The target is a STAS/SEC14 domain-containing protein from Myxococcia, and the sequence used here may be a single domain of it.

Target sequence: MIAGAKPVVQEYGLIFEESAWPLAYVRFPSKPLSDDGFEYFIERYTAMVERQRPFATILDSRGLTTAITAHQRKLLTDWFDVTGELAGEYHFGIAVLMSNALIRGALKAVTWVKPVPVPIMPFGSIADAAPWVREIFREQRIPITPEIELLLKGRS

Starting binder, an 86-residue minibinder: MQDLTKKERGYPLRSIRITLKVAIRILSKEDDPEAKALLEEAKRLLALVDKALEDQEIFKKLVEEFFEFEDEFEDWKQRLRRRRRR

Predicted structure:
């Protein structure tokens, strides 16, 4: 039995794949998340931060067709207020996958007005994100394992 | 752009530093004139990151020029992909 193996979790259509830890892959469903589903996403994301081990995430939102609600935005803001300091210590990068270039530009602009303590950058694909993720791992001196390599090469 | 504290400037500057290091690695592998010009610009911007942390006016200018660089770099990458279509 391999210690530390992480199952894929698929509640509310969310996928949390942690087999390549310390690189996690999280995917949003194509249908809008309910407020309960978004709270579940926050709860599971918080659990990753609360392990208090260095990690990065590929956050795949390429399937999202609608903006998150005002309530969901408040949940994110509240999350950063409560968890941001801990996240700043352990969560060393978020590569967000977004299909639309205009939305990617909007994300960049927002993160410069209200900075968050985790490096975050949008990309159109895993292939585009991979060099950025590799550089973050290099700076943290965390090796690229075979599992991480497969994730960076095998998901287009 | 609203003035930020030194700590708050540090957050986006970390992303800028990482992005510029990646751009430099990619551009260094190419020898066309556009790649060389972009490489020199990326190196110039990277050299400003530490100063931008300490000086809000340098920070504002660096962010503005970084957005311009990223637009040009993305355009260059698209042109490179088209030239190398398999």
């Amino acid at each position: 039995m391999i210690a530390g193996a992480k199952p894929v979790v698929q509640e509310y259509g969310l996928i949390f794949e942690e087999s390549a830890w310390p690189l996690a892959y999280v995917r949003f469903p194509s249908k809008p998340l309910s407020d309960d589903g978004f709270e579940y996403f926050i709860e599971r994301y918080t659990a990753m931060v609360e392990r208090q081990r260095p990690f990065a995430t590929i956050l795949d939102s390429r399937g999202l067709t609608t903006a998150i609600t005002a309530h969901q935005r408040k949940l994110l803001t509240d999350w950063f207020d409560v968890t941001g300091e801990l996240a700043g210590e352990y969560h060393f990068g978020i590569a967000v996958l977004m299909s639309n270039a205009l939305i990617r530009g909007a994300l960049k602009a927002v993160t410069w007005v209200k900075p968050v303590p985790v490096p975050i950058m949008p990309f159109g694909s895993i292939a585009d994100a991979a060099p950025w993720v590799r550089e973050i791992f290099r700076e943290q001196r965390i090796p690229i394992t075979p599992e991480i390599e497969l994730l960076l090469k095998g998901r287009s | 752009m609203q003035d930020l504290t030194k700590k708050e400037r540090g957050y986006p500057l970390r992303s800028i530093r990482i992005t510029l290091k990646v751009a430099i690695r990619i551009l260094s592998k190419e020898d066309d004139p556009e790649a060389k010009a972009l490489l020199e610009e990326a190196k110039r911007l990277l050299a400003l990151v530490d100063k931008a942390l300490e000086d809000q006016e340098i920070f504002k200018k660096l962010v503005e020029e970084f957005f311009e660089f990223e637009d040009e770099f993305e355009d260059w990458k698209q042109r490179l992909r088209r030239r190398r279509r398999r």

The site on the target includes a helix carrying K108 and W112, a proline-rich loop from P115 to P119, a short strand at M121, and a helical stretch from D128 to E139 that mixes charged residues with W132. The binder meets it with helices 1 and 3 and an N-terminal loop. Every structure and binding change below is a model's prediction, not a measurement. The starting design is the first lead.

Step 1 makes P12Q and R25Q in binder helix 1. P12 rests on target W112 and P115, while R25 pairs with target E135 but also lies against the like-charged R138. Predicted binding is essentially unchanged, and the current lead stays. Q12 keeps the packing and hydrogen-bonds to the backbone of target T111. Q25 hydrogen-bonds to E135, but binder T19 loses its bond to target W132. Gains and losses may cancel.

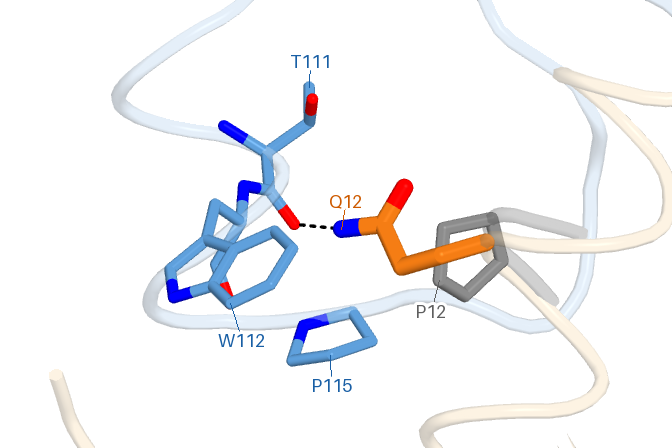
P12Q near target T111, W112 and P115, with the old side chain gray, the new one orange and target residues blue. Each close-up shows one of several predicted models, with close polar atoms joined by dashes; a bond that most other predictions lack is treated as absent in the text.

Step 2 tries E8Y and R17Y in helix 1, where E8 only grazes target P115 and R17 grazes target E139. The pair is predicted to impair binding and is dropped. Neither tyrosine finds a firm partner. Binder I18 gains target P119, while binder P12 loses P115. These small shifts do not clearly explain the result.

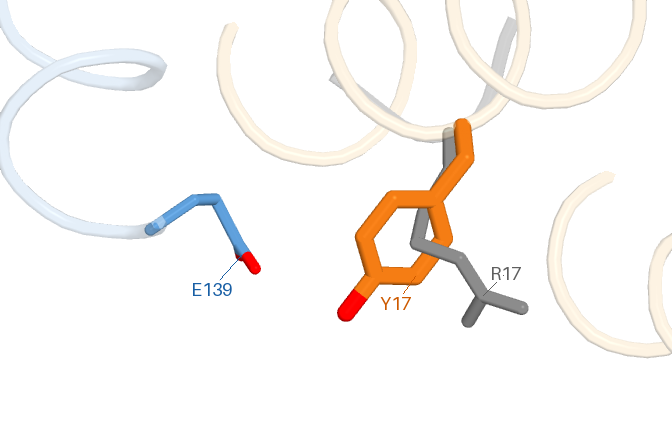
R17Y beside target E139.

Step 3 combines S15W, T19Y and R25H in helix 1. S15 lightly brushes target P119 to M121 and W132, T19 hydrogen-bonds to W132, and R25 lies by E135 and R138. Binding is predicted to be severely impaired, so the lead stands. The model cannot place this variant reliably. Two large rings replacing small side chains near W132 could crowd the interface, although no single substitution can be blamed.

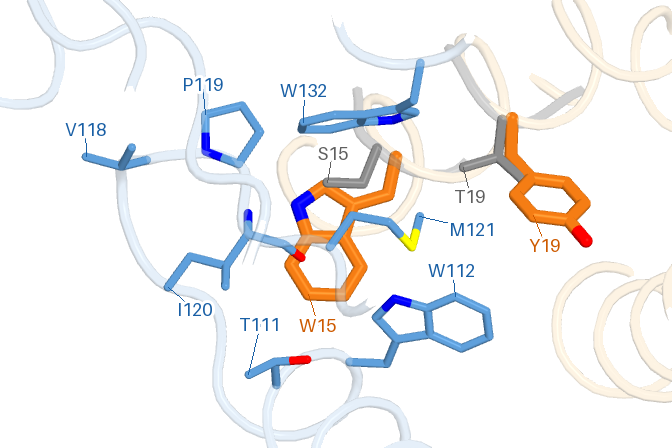
S15W and T19Y among target residues including P119, M121 and W132.

Step 4 makes Y11H and V22I in helix 1. Y11 lies along target P115, V116 and P117, and V22 sits against target P131 and E135. The model predicts a large impairment, and the variant is discarded. Again no dependable bound arrangement emerges. Histidine may cover the nonpolar loop less well than tyrosine, or isoleucine may be too big beside P131.

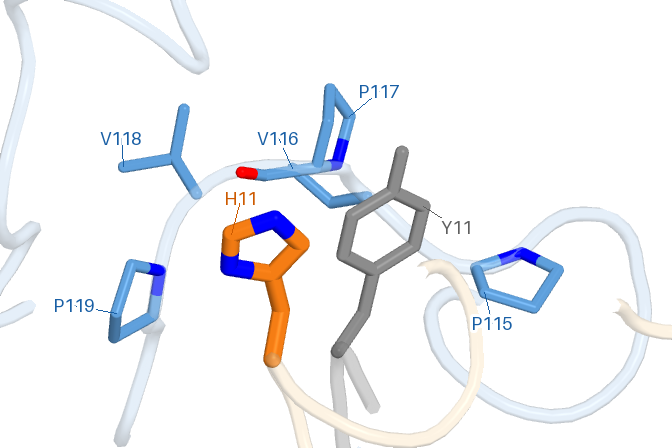
Y11H along the target loop from P115 to P119.

Step 5 pairs L4A in the N-terminal loop with F66R in helix 3. L4 contacts target P115, and F66 has no stable partner. Together they are predicted to impair binding sharply, and neither is kept. R66 hydrogen-bonds to target T111, but A4 no longer reaches P115. Binder P12 also loses P115, and binder E70 loses its salt bridge to target K108. New contacts elsewhere, including on target P119, apparently do not compensate.

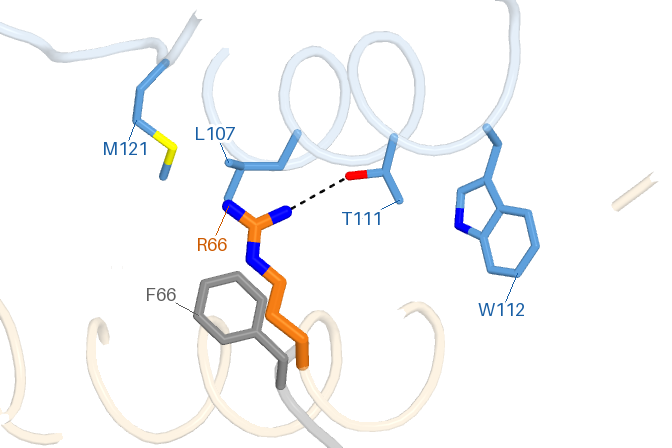
F66R near target L107, T111, W112 and M121.

Step 6 makes R25E, F67I and R85A. R25 lies by target E135 and R138, F67 in helix 3 leans on target K108 and W112, and R85 in the tail has no regular contact. This combination is predicted to improve binding and becomes the current lead. I67 keeps W112, while E25 and A85 have no lasting partners. Binder D71 and E74 form salt bridges with target K108 and R104 respectively, and binder I18 reaches target E139. Removing the repulsion with R138 or reseating helix 3 could help, but the substitutions are not tested separately.

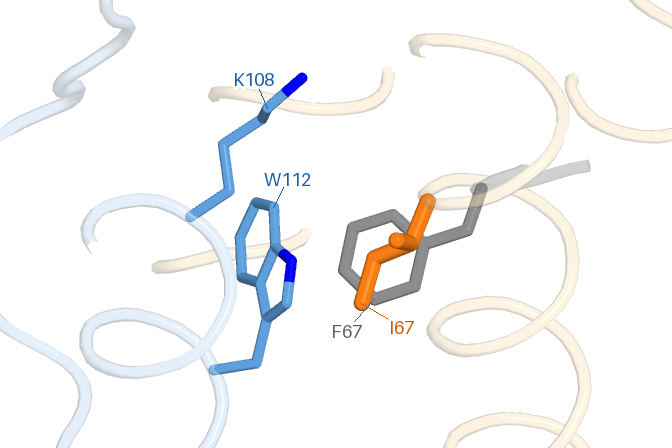
F67I beside target K108 and W112.

Step 7 tries I16V and F66L. In the current lead both residues touch target W112, and F66 also reaches target M121. The prediction barely moves, and the lead is retained. V16 and L66 still contact W112, though L66 gives up M121. The salt bridges from binder K21, D71 and E74 disappear, which suggests that these pairings contribute little or are offset.

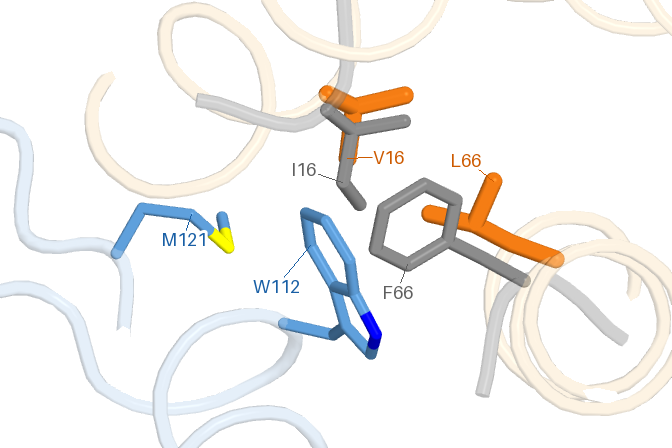
F66L and I16V with target W112 and M121.

Step 8 makes E8L and F66Q. E8 skims target P115, and F66 lies against target W112 and M121. No real change in binding is predicted, so neither carries forward. L8 remains marginal, Q66 leaves the interface, and binder D71 loses target K108. The ring at position 66 seems dispensable in this design.

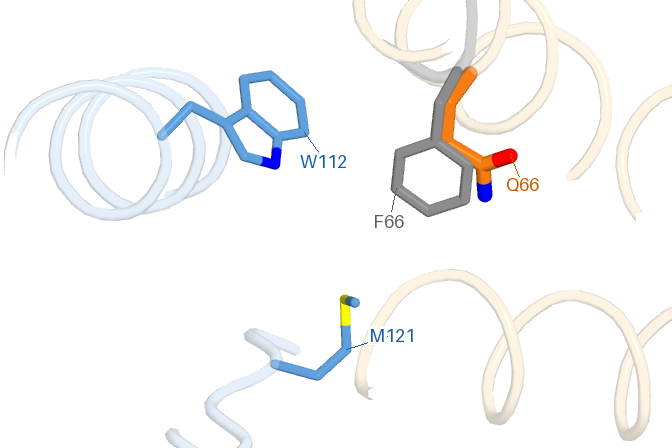
F66Q near target W112 and M121.

Step 9 combines L39K in helix 2 with E74D in helix 3. L39 makes no consistent target contact, whereas E74 pairs with target R104. Predicted binding stays level, and the current lead holds. K39 stays out of the interface, the shorter D74 misses R104, and binder D71 again loses target K108. These salt bridges, probably exposed to water, appear to add little.

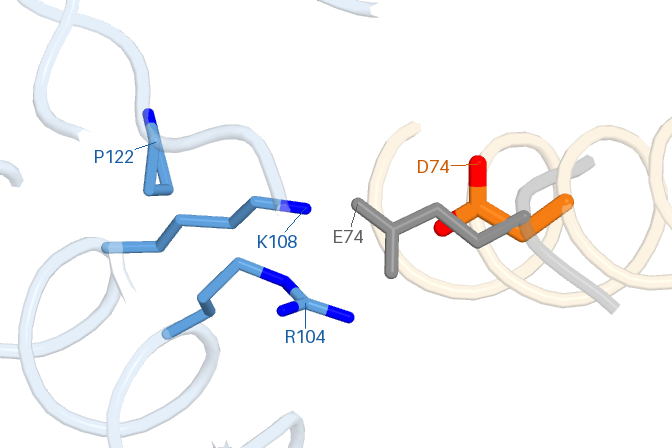
E74D near target R104, K108 and P122.

Step 10 makes I18N and E70W. I18 contacts target W132, E135, I136 and E139, and E70 pairs with target K108. The variant is predicted to bind about as well as the lead, which stays. N18 gives up W132 but hydrogen-bonds to E139, and W70 finds the nonpolar target residues I103 and L107. The binder shifts, so that its P12, I16 and F66 leave target W112 while its M1 arrives there. One set of contacts seems to replace another.

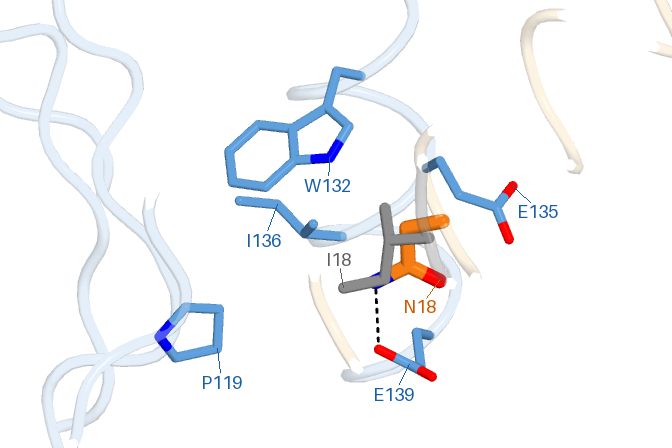
I18N among target P119, W132, E135, I136 and E139.

Step 11 tries Y11F and V22L. Y11 covers target P115 to P117, and V22 meets target P131 and E135. Conservative as they look, the substitutions are predicted to impair binding greatly and are set aside. F11 loses P115, and L22 trades E135 for target W132. The binder moves, pulling its P12 and I16 off target W112. As in step 4, the cause could be the loss of tyrosine, the extra bulk at 22, or both.

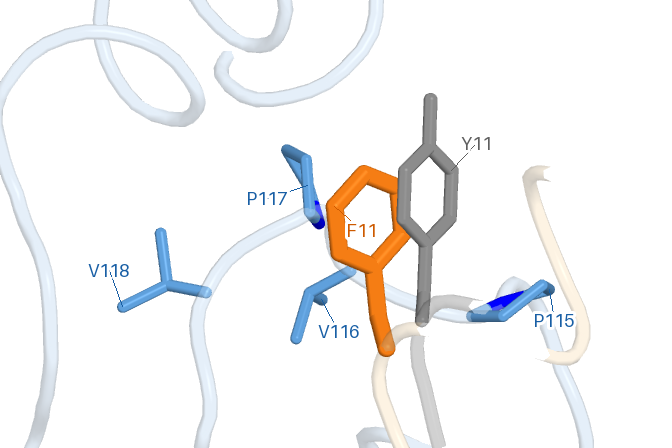
Y11F along target P115, V116, P117 and V118.

Step 12 makes R14S and E70K. R14 lies on target P119, and E70 pairs with target K108. A large impairment of binding is predicted, leaving the lead in place. No trustworthy complex is obtained. Serine is probably too short to cover P119, and K70 would bring a positive charge toward K108. Step 10 tolerated losing that salt bridge, so its absence alone is an unlikely cause.

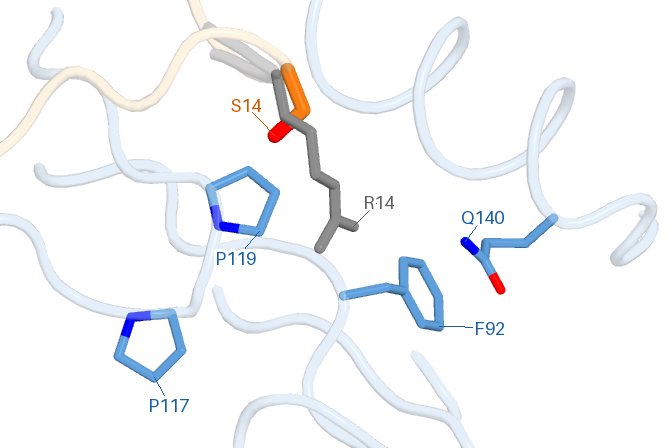
R14S, laid onto the earlier design's pose, near target F92, P117, P119 and Q140.

Step 13 pairs L4F with E74Q. L4 rests on target P115, and E74 pairs with target R104. The model predicts improved binding, and this variant takes over as the current lead. F4 stays on P115, joined by binder E8, while Q74 just brushes target D128. Binder M1 and E64 now contact target W112 in place of P12 and I16, and P12 also leaves P115. A flat ring stacks well on proline, so F4 is a plausible contributor, though Q74 may share the credit.

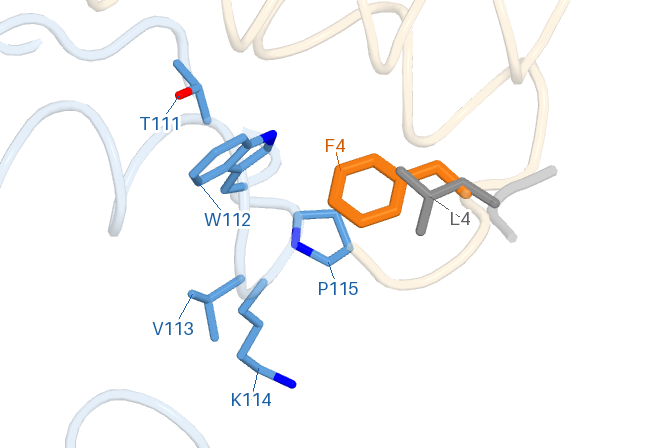
L4F beside the target stretch from T111 to P115.

Step 14 makes Y11A and F66M. Y11 now contacts target V116 and P117, and F66 touches target M121. The substitutions are predicted to impair binding and are not adopted. A11 sits against target P117 to P119, M66 loses contact, and helix 3 gives up some packing on target L107, K108 and W112. Since position 66 accepted leucine and glutamine earlier, the missing tyrosine ring is the likelier cause.

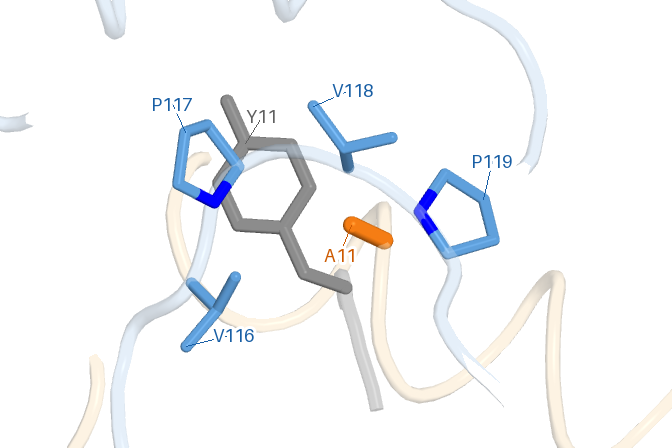
Y11A along target V116, P117, V118 and P119.

Step 15 tries R14K and S15A. R14 lies on target P119 and pairs with target E139, while S15 hydrogen-bonds to the backbone of target I120. Binding is predicted to improve, making this the current lead. K14 contacts P119 and target I136. A15 also rests on P119, and its backbone hydrogen-bonds to target W132. Binder R17 takes over the E139 salt bridge, and binder Y11 extends to target V118. Closer nonpolar packing around P119 may explain the gain, with both substitutions taking part.

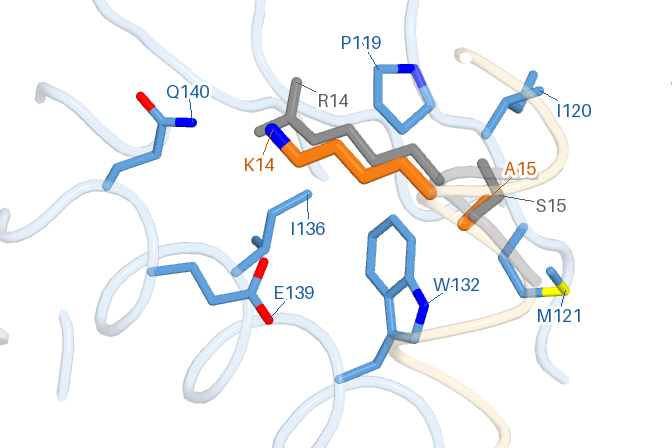
R14K and S15A among target residues including P119, W132, I136 and E139.

Step 16 combines F4W, F66M and K77A. F4 sits on target P115, F66 touches target M121, and K77 in helix 3 pairs with target D128. This set is predicted to impair binding, and the lead is kept. W4 adds target T111, but M66 and A77 lose their partners, and binder E64 and I67 come off target W112. The larger ring may displace the binder, or the lost helix 3 contacts may be responsible.

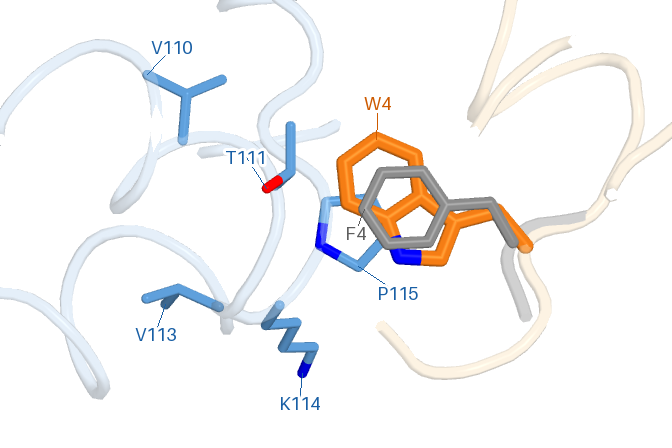
F4W near target V110, T111, V113, K114 and P115.

The best design overall is the one from step 15. It carries L4F, R14K, S15A, R25E, F67I, E74Q and R85A, and is predicted to bind far better than the start, with a confidently modelled interface.

Final sequence: MQDFTKKERGYPLKAIRITLKVAIEILSKEDDPEAKALLEEAKRLLALVDKALEDQEIFKKLVEEFIEFEDEFQDWKQRLRRRRAR

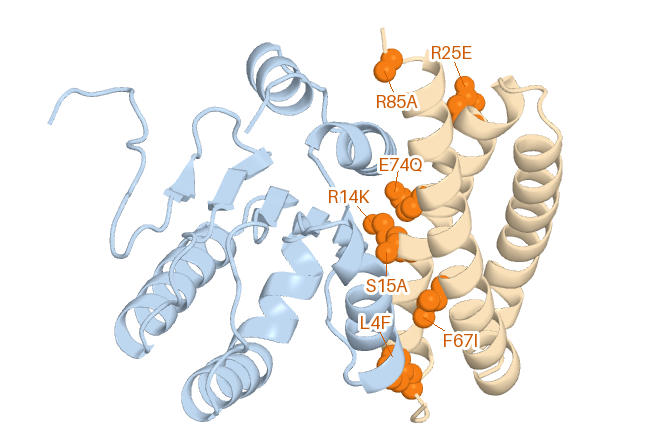
The final complex, with the target pale blue, the binder pale orange and side chains that differ from the start as orange spheres.

For this target, the predictions favor nonpolar cover along the loop from P115 to P119. The binder supplies it with phenylalanine at 4, tyrosine at 11, the long lysine side chain at 14 and a small alanine at 15. Further along helix 1, I18, T19 and V22 fit against the target helix bearing P131 and W132. Binder R17 and K21 answer the acidic target residues E135 and E139, while position 25 needs no positive charge beside target R138.

On helix 3, the predictions favor an aliphatic residue such as I67 against target L107 and W112. Binder E68 and D71 pair with target R104, and binder K77 and R81 with target D128, although individual salt bridges often proved dispensable. Positions 66 and 74 accept some variety.

Because substitutions came in groups, the cautions are inferences. The predictions argue against replacing Y11, enlarging V22, putting bulky rings at 15 and 19, using alanine or tryptophan at 4, shortening 14 to serine, and placing a positive charge at 70 near target K108.